Q: The target is a GB1/RHD3-type G domain-containing protein from Eubacteriales, possibly just one domain of it.

Target sequence: MAMNFQSLLQLKSLWQRFTDQHPKFPAFLRAAQPALKEGSVIAFSITTPEGKIIESNLKVTSTDLELIESLKQMSQ

Starting minibinder: SNSLSLLLLAIAYLIISIVAAFPGARPVKEEVTIEYKGGKKIITFEIVYEVPDDDDDDDDDGKKKTRTLTIRIKIIAN

Folding the sequences together gives this model.
């Protein structure tokens, strides 16, 4: 069994600290989850302290969804 | 759990990883917006972090006193 119980607890703890510091993130997830489907676009934008802007986009494909499902099955 | 939930968790991990590159960054503003534009639903999550590192890059003429990192995530759906 590659994943252990302590690793799951660490992920839960990390998630809890993240949502404590970002209290609106759960509301974002609730709105985003039903909108995310094949063909949806996820756009990232980062503005660094020096003023540099880094942008990227990705389009959700059925292959992305199938890959994630396959990875979940392997982690059993 | 479903595949889309895992994708959203990956987004959170990405944000954490980016912020880790800026030691001491702390969130000072966040905003969730939902708008409908051109027949599409656009959901935006924006976070502004204050970054305590005072690497004085005094070549700038902007005279801004903010040392910030802004991360914005948009979900654009039909």
């Amino acid at each position: 069994m590659a994943m252990n119980f302590q690793s799951l607890l660490q992920l839960k703890s990390l998630w809890q600290r993240f949502t404590d510091q970002h209290p609106k993130f759960p509301a974002f997830l609730r709105a985003a989850q039903p909108a995310l489907k094949e063909g949806s676009v996820i756009a990232f934008s980062i503005t660094t302290p020096e003023g540099k802007i880094i942008e990227s986009n990705l389009k959700v494909t059925s292959t992305d969804l199938e890959l994630i499902e396959s990875l979940k099955q392997m982690s059993q | 759990s479903n595949s889309l939930s895992l994708l959203l968790l990956a987004i959170a991990y990405l944000i954490i990883s980016i912020v880790a590159a800026f030691p001491g960054a702390r969130p000072v503003k966040e905003e969730v917006t939902i708008e409908y534009k051109g027949g599409k639903k656009i959901i935006t999550f924006e976070i502004v972090y204050e970054v305590p590192d005072d690497d004085d890059d005094d070549d700038d003429d902007g005279k801004k006193k903010t040392r910030t990192l802004t991360i914005r995530i948009k979900i654009i759906a039909n």

A: All structures and outcomes here are computed predictions, untested by experiment.

Q: True or false: in the model, changing binder Phe22 to Tyr and Thr70 to Ile would favor binding.

A: False; predicted binding is about the same, so the starting design remains the reference. Tyr22 keeps target Pro49 but loses Thr48. Ile70 adds packing on target Thr47 and keeps their backbone hydrogen bond, which needs no particular side chain.

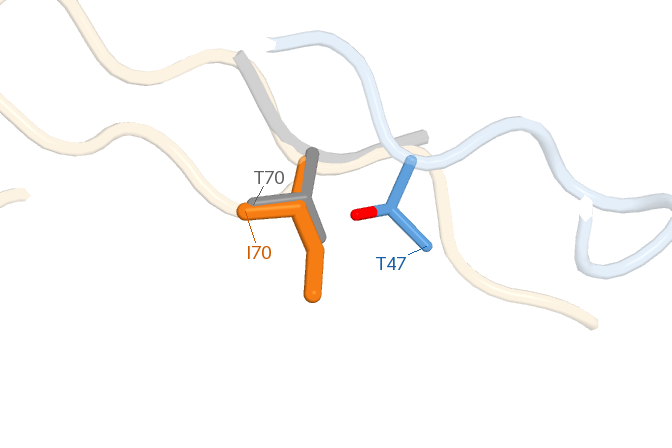
Thr70 to Ile beside target Thr47, with the old side chain gray, the new one orange and the target blue. Here and below, any dashes link polar atoms that lie close in one sampled model; a bond that most other predictions lack is treated as absent in the text.

Q: With Leu14 to Phe and Arg72 to Pro, would the binder lose grip?

A: Yes, its predicted grip loosens, and both are dropped. Position 14 still touches target Phe44, and position 72 still bonds to target Ser45, but binder Ile73 loses target Phe28. Proline lacks a backbone NH and may distort this strand, though Phe14 could also be responsible.

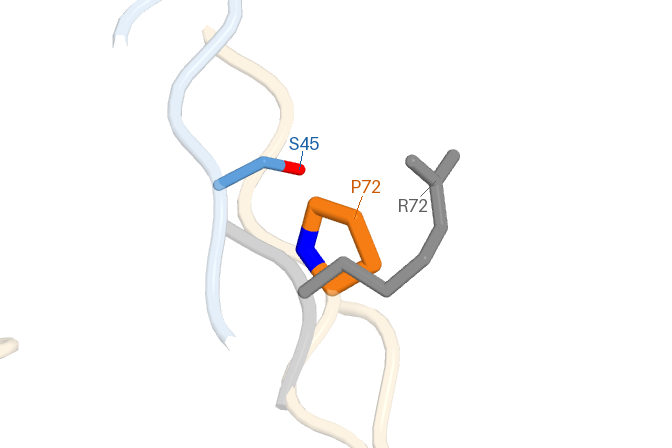
Arg72 to Pro beside target Ser45.

Q: True or false: Ala12 to Tyr with Ile18 to Val would cost some binding.

A: False; predicted binding holds, and the reference stays. In the binder's helix, Ala12 touches target Trp15, Phe18 and Phe25, whereas the bulky Tyr reaches only Phe18. Val18 keeps target Ile46, and binder Leu7 gains target Ile42, perhaps compensating.

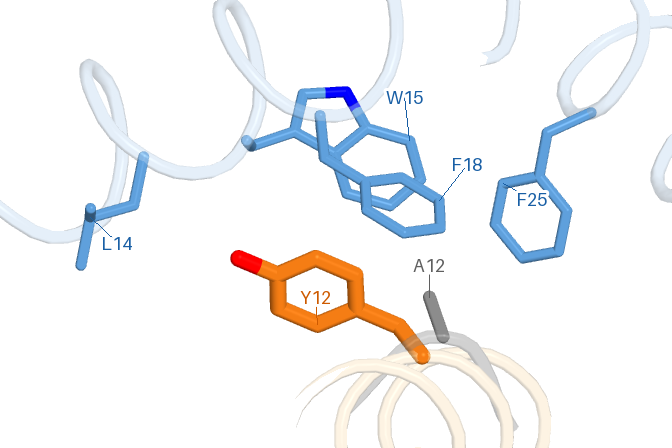
Ala12 to Tyr among target Leu14, Trp15, Phe18 and Phe25.

Q: Would Leu4 to Ile with Thr68 to Pro favor binding?

A: No, the prediction hardly moves, and neither is kept. Leu4 only grazes target Gln33, while Ile4 settles against Gln33 and Leu36. Position 68 stays at the fringe of target Thr47 to Pro49. The added loop contacts seem to count for little.

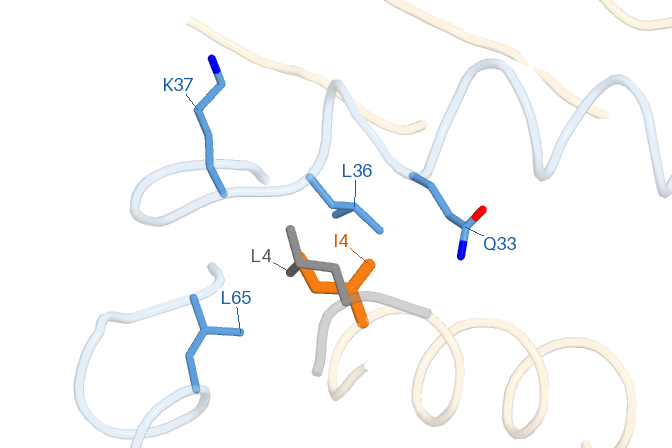
Leu4 to Ile near target Gln33, Leu36, Lys37 and Leu65.

Q: Would Lys74 to Glu and Ala77 to Arg loosen the grip?

A: No, the modelled grip is similar, and the reference stands. Position 74 keeps its backbone bond to target Ala43 despite the reversed charge. Arg77 retains target Ala35 and reaches Lys37, where like charges may offset the extra contact.

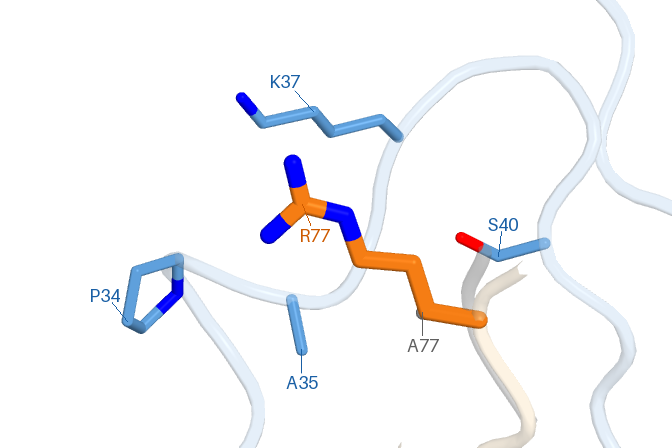
Ala77 to Arg near target Pro34, Ala35, Lys37 and Ser40.

Q: True or false: Glu30 to Met with Tyr49 to Arg would sacrifice binding.

A: False; binding is predicted to hold, though neither carries forward. Met30 gives up a hydrogen bond to target Lys24's backbone, but keeps packing on His22 and Lys24 and adds Pro23. Arg49 preserves the bond to target His22 and adds one to Gln21. The binder's helix both gains and loses contacts.

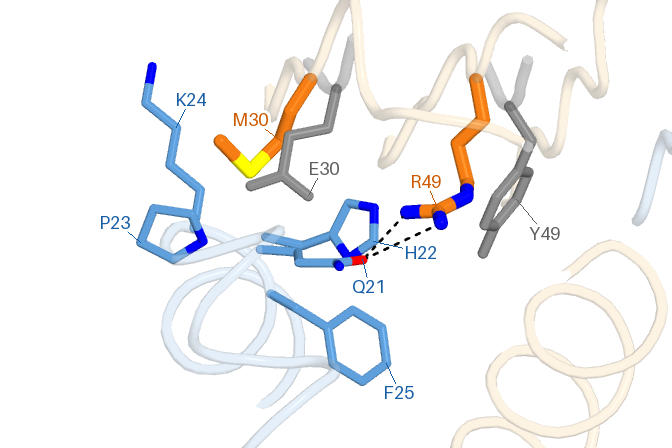
Glu30 to Met and Tyr49 to Arg along target Gln21 to Phe25.

Q: True or false: Leu9 to Met would improve binding.

A: False; the prediction is level, so Leu stays. Leu9 has no consistent target contact, and Met merely brushes target Trp15, probably too lightly to matter.

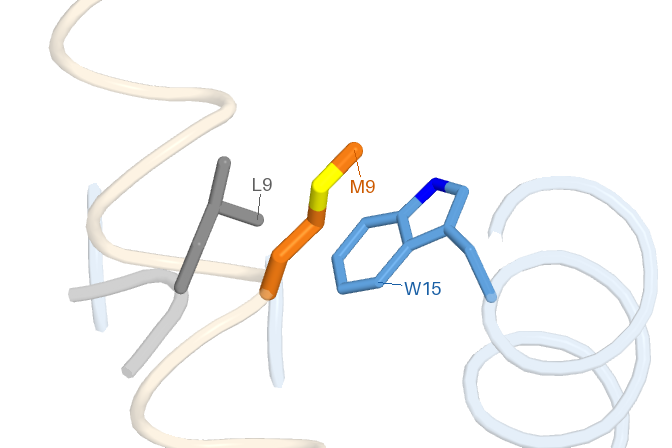
Leu9 to Met near target Trp15.

Q: Would a variant with Ser3 to Gln and Ile71 to Gln lose grip?

A: No, its computed grip is comparable, and the reference remains. Position 3 trades packing on target Ile68 for a glancing touch on Leu65. Ile71 only skims target Ser45, and Gln skims Phe44 too. Such marginal positions appear to tolerate polar side chains.

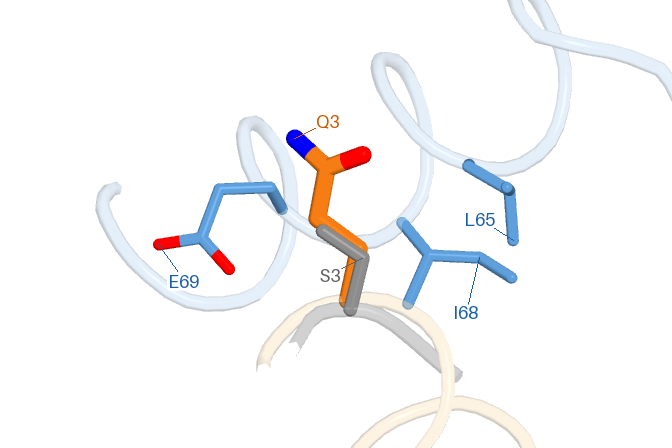
Ser3 to Gln near target Leu65, Ile68 and Glu69.

Q: True or false: Ile11 to Leu with Glu30 to Val would cost binding.

A: True, predicted binding falls, and both are discarded. Neither residue at 11 touches the target steadily. Val30 holds target Lys24 but loses His22, which the longer Glu and Met both reach. Length may therefore matter, although the change isn't isolated, and packing also shifts elsewhere.

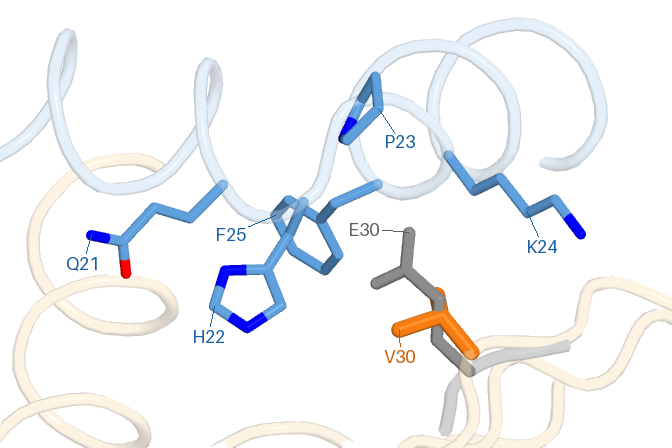
Glu30 to Val along target Gln21 to Phe25.

Q: Would Thr70 to Ile alone favor binding?

A: No, predicted binding is essentially unaffected, so Thr stays. Ile again adds packing to the backbone bond with target Thr47, while binder Ala12 loses target Trp15.

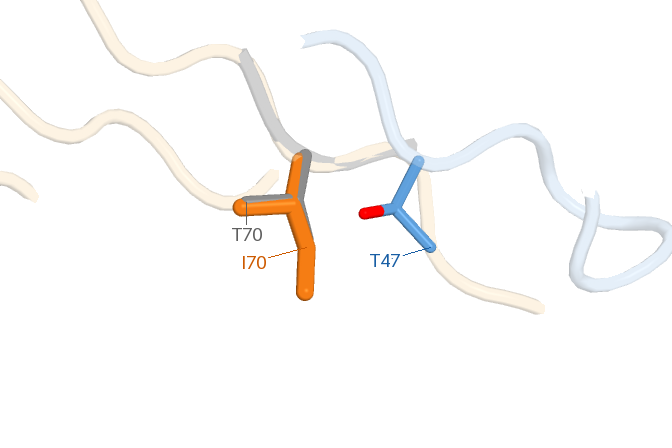
Thr70 to Ile beside target Thr47.

Q: With Leu7 to Glu and Ile43 to Gln, would the grip weaken?

A: Yes, it is predicted to loosen, and neither is kept. Glu7 touches target Ile68, where Leu had no stable contact. Gln43 keeps target Ala31 and gains Ala32 but loses Phe28, while binder Ile75 loses target Ile42. A polar amide plausibly suits this hydrophobic patch poorly, though Glu7 may share the blame.

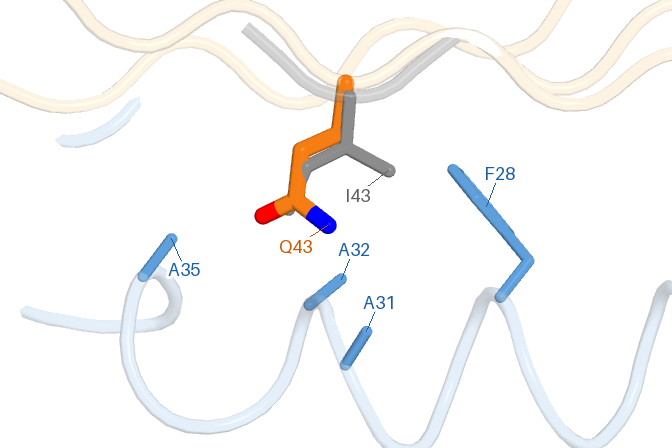
Ile43 to Gln near target Phe28, Ala31, Ala32 and Ala35.

Q: True or false: Leu9 to Ser would give up some binding.

A: False; modelled binding is retained, and the reference is unchanged. Neither side chain engages the target steadily, which may explain the tolerance, though binder Ala12 loses target Trp15.

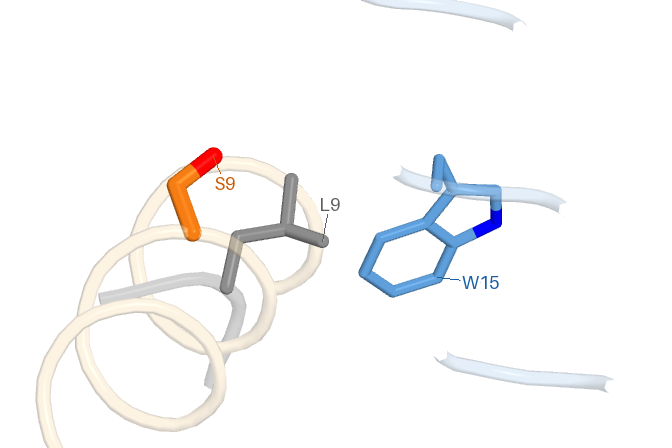
Leu9 to Ser near target Trp15.

Q: True or false: Arg72 to Lys would help binding.

A: False; the prediction is much the same, so Arg stays. Both are positively charged and make the same backbone bond to target Ser45. Elsewhere, binder Arg67 gains a salt bridge to target Glu50 while some packing is lost.

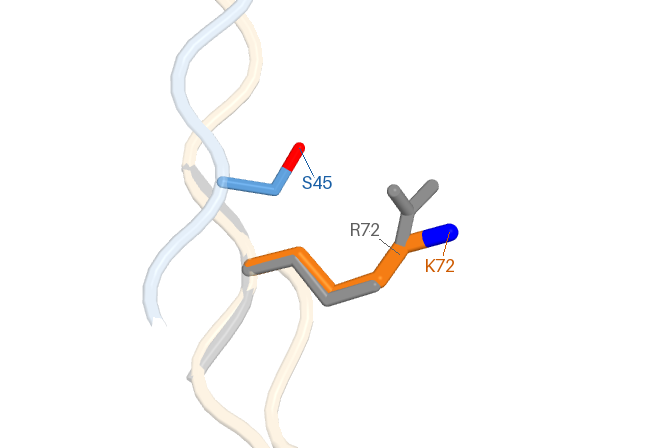
Arg72 to Lys beside target Ser45.

Q: Would Ala12 to Pro with Asn78 to Tyr loosen the hold?

A: No, the expected hold is similar, and neither is adopted. Compact Pro keeps Ala's contacts with target Trp15, Phe18 and Phe25. Tyr78 forms a backbone hydrogen bond with target Lys37, which Asn hardly touched, without evident benefit.

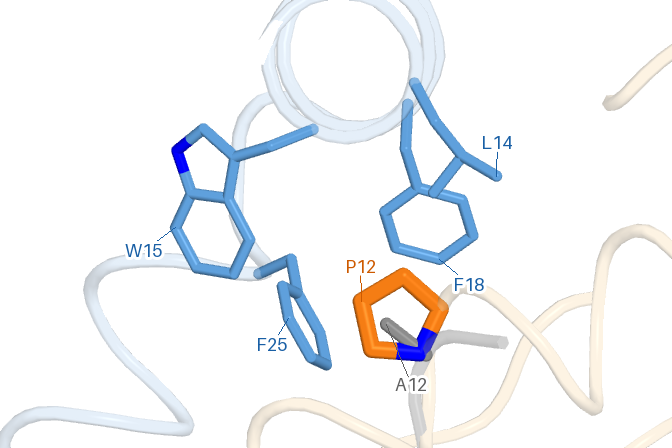
Ala12 to Pro among target Leu14, Trp15, Phe18 and Phe25.

Q: True or false: Phe45 to Tyr would cost binding.

A: False; predicted binding improves, and this becomes the reference. The ring, on the binder's second strand, stays against target Phe25 and Phe28 but leaves Lys24. Binder Ile15 gains target Phe25, and binder Arg67 pairs with target Glu50. The added hydroxyl shows no hydrogen bond to the target, and both gains also appeared in unimproved variants, so the contacts don't fully explain it.

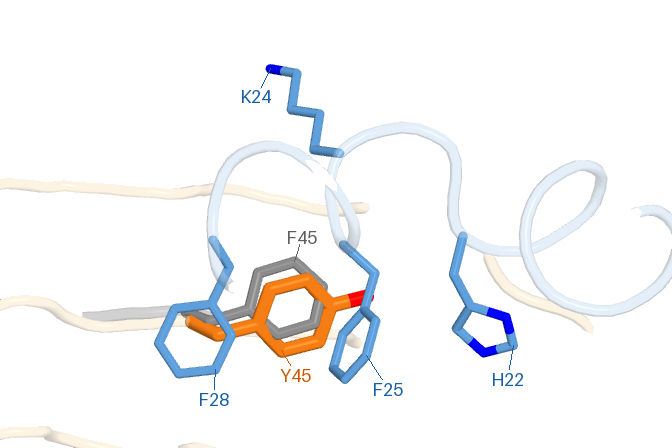
Phe45 to Tyr near target His22, Lys24, Phe25 and Phe28.

Q: Would Leu8 to Asp with Leu14 to Pro favor binding over this reference?

A: Yes, binding is predicted to strengthen, and both join Tyr45 in the new reference. Leu8 lay against target Leu29, Ala32, Gln33 and Leu36; Asp keeps Leu29, gains Trp15 and hydrogen-bonds to Gln33's polar surroundings at that residue itself. Pro14 keeps target Phe44. Binder Ser3 leaves target Ile68, while binder Leu4 gains target Trp15 and binder Leu6 gains target Leu71 and Met74. This suggests the start of the helix resettles, but neither change can be credited alone.

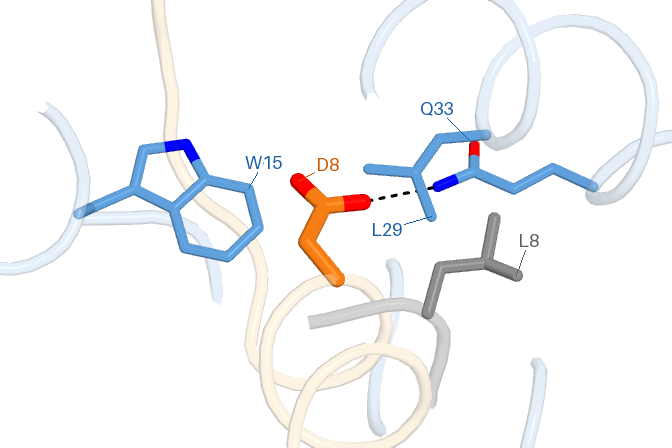
Leu8 to Asp near target Trp15, Leu29 and Gln33, with the old binder laid onto the new pose.

Q: On that background, would Thr70 to Ile lose grip?

A: No, the predicted grip stays about level, so Thr remains. Ile keeps the backbone bond and packs on target Thr47 as before, while binder Asp8 loses its hydrogen bond to target Gln33.

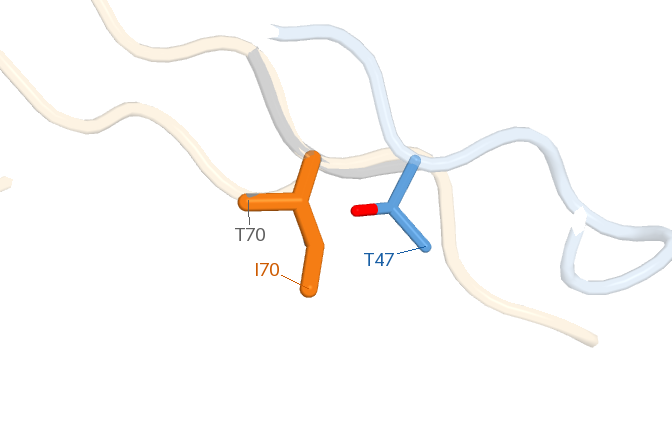
Thr70 to Ile beside target Thr47.

Q: Which design comes out best overall?

A: The one carrying Phe45 to Tyr, Leu8 to Asp and Leu14 to Pro. It is predicted to bind far better than the start, with a confidently modelled interface.

Final sequence: SNSLSLLDLAIAYPIISIVAAFPGARPVKEEVTIEYKGGKKIITYEIVYEVPDDDDDDDDDGKKKTRTLTIRIKIIAN

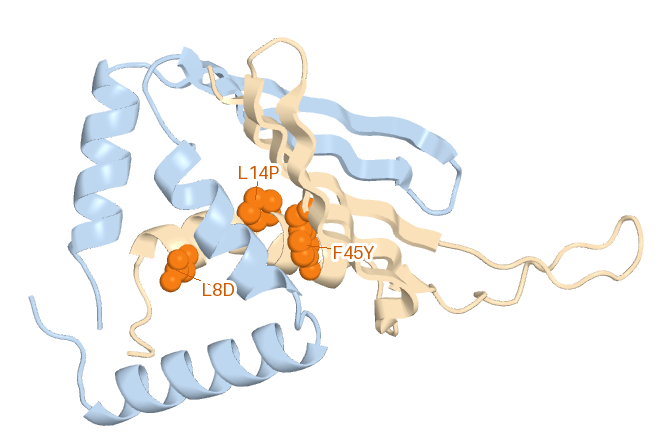
The whole final complex, with the target pale blue, the binder pale orange and the side chains that differ from the start as orange spheres.

Q: What does this target want from a binder?

A: The predictions favor a strand pairing backbone to backbone, through binder positions 70, 72, 74 and 76, with target Thr47, Ser45, Ala43 and Val41. Several side chains there can vary, but proline at 72 is suspect.

They also favor hydrophobic cover for the target's aromatics. Binder Val32, Ile43, Ile73 and Ile75 surround target Phe28, joined by position 45, where Tyr outperforms Phe. Binder Ala12, Ile15 and Ile16 meet the patch formed by target Trp15, Phe18 and Phe25. Asp8 and Pro14 are favored as a pair, with binder Leu6 and Leu7 resting on target Leu71. Near target His22, the models suggest a long side chain at 30 and a hydrogen-bonding one at 49.

Val30 and Gln43 are best avoided, as are Phe14 and Pro72, though each was predicted to weaken binding only alongside another change. Extra contact at 70 or 78 brings no predicted gain.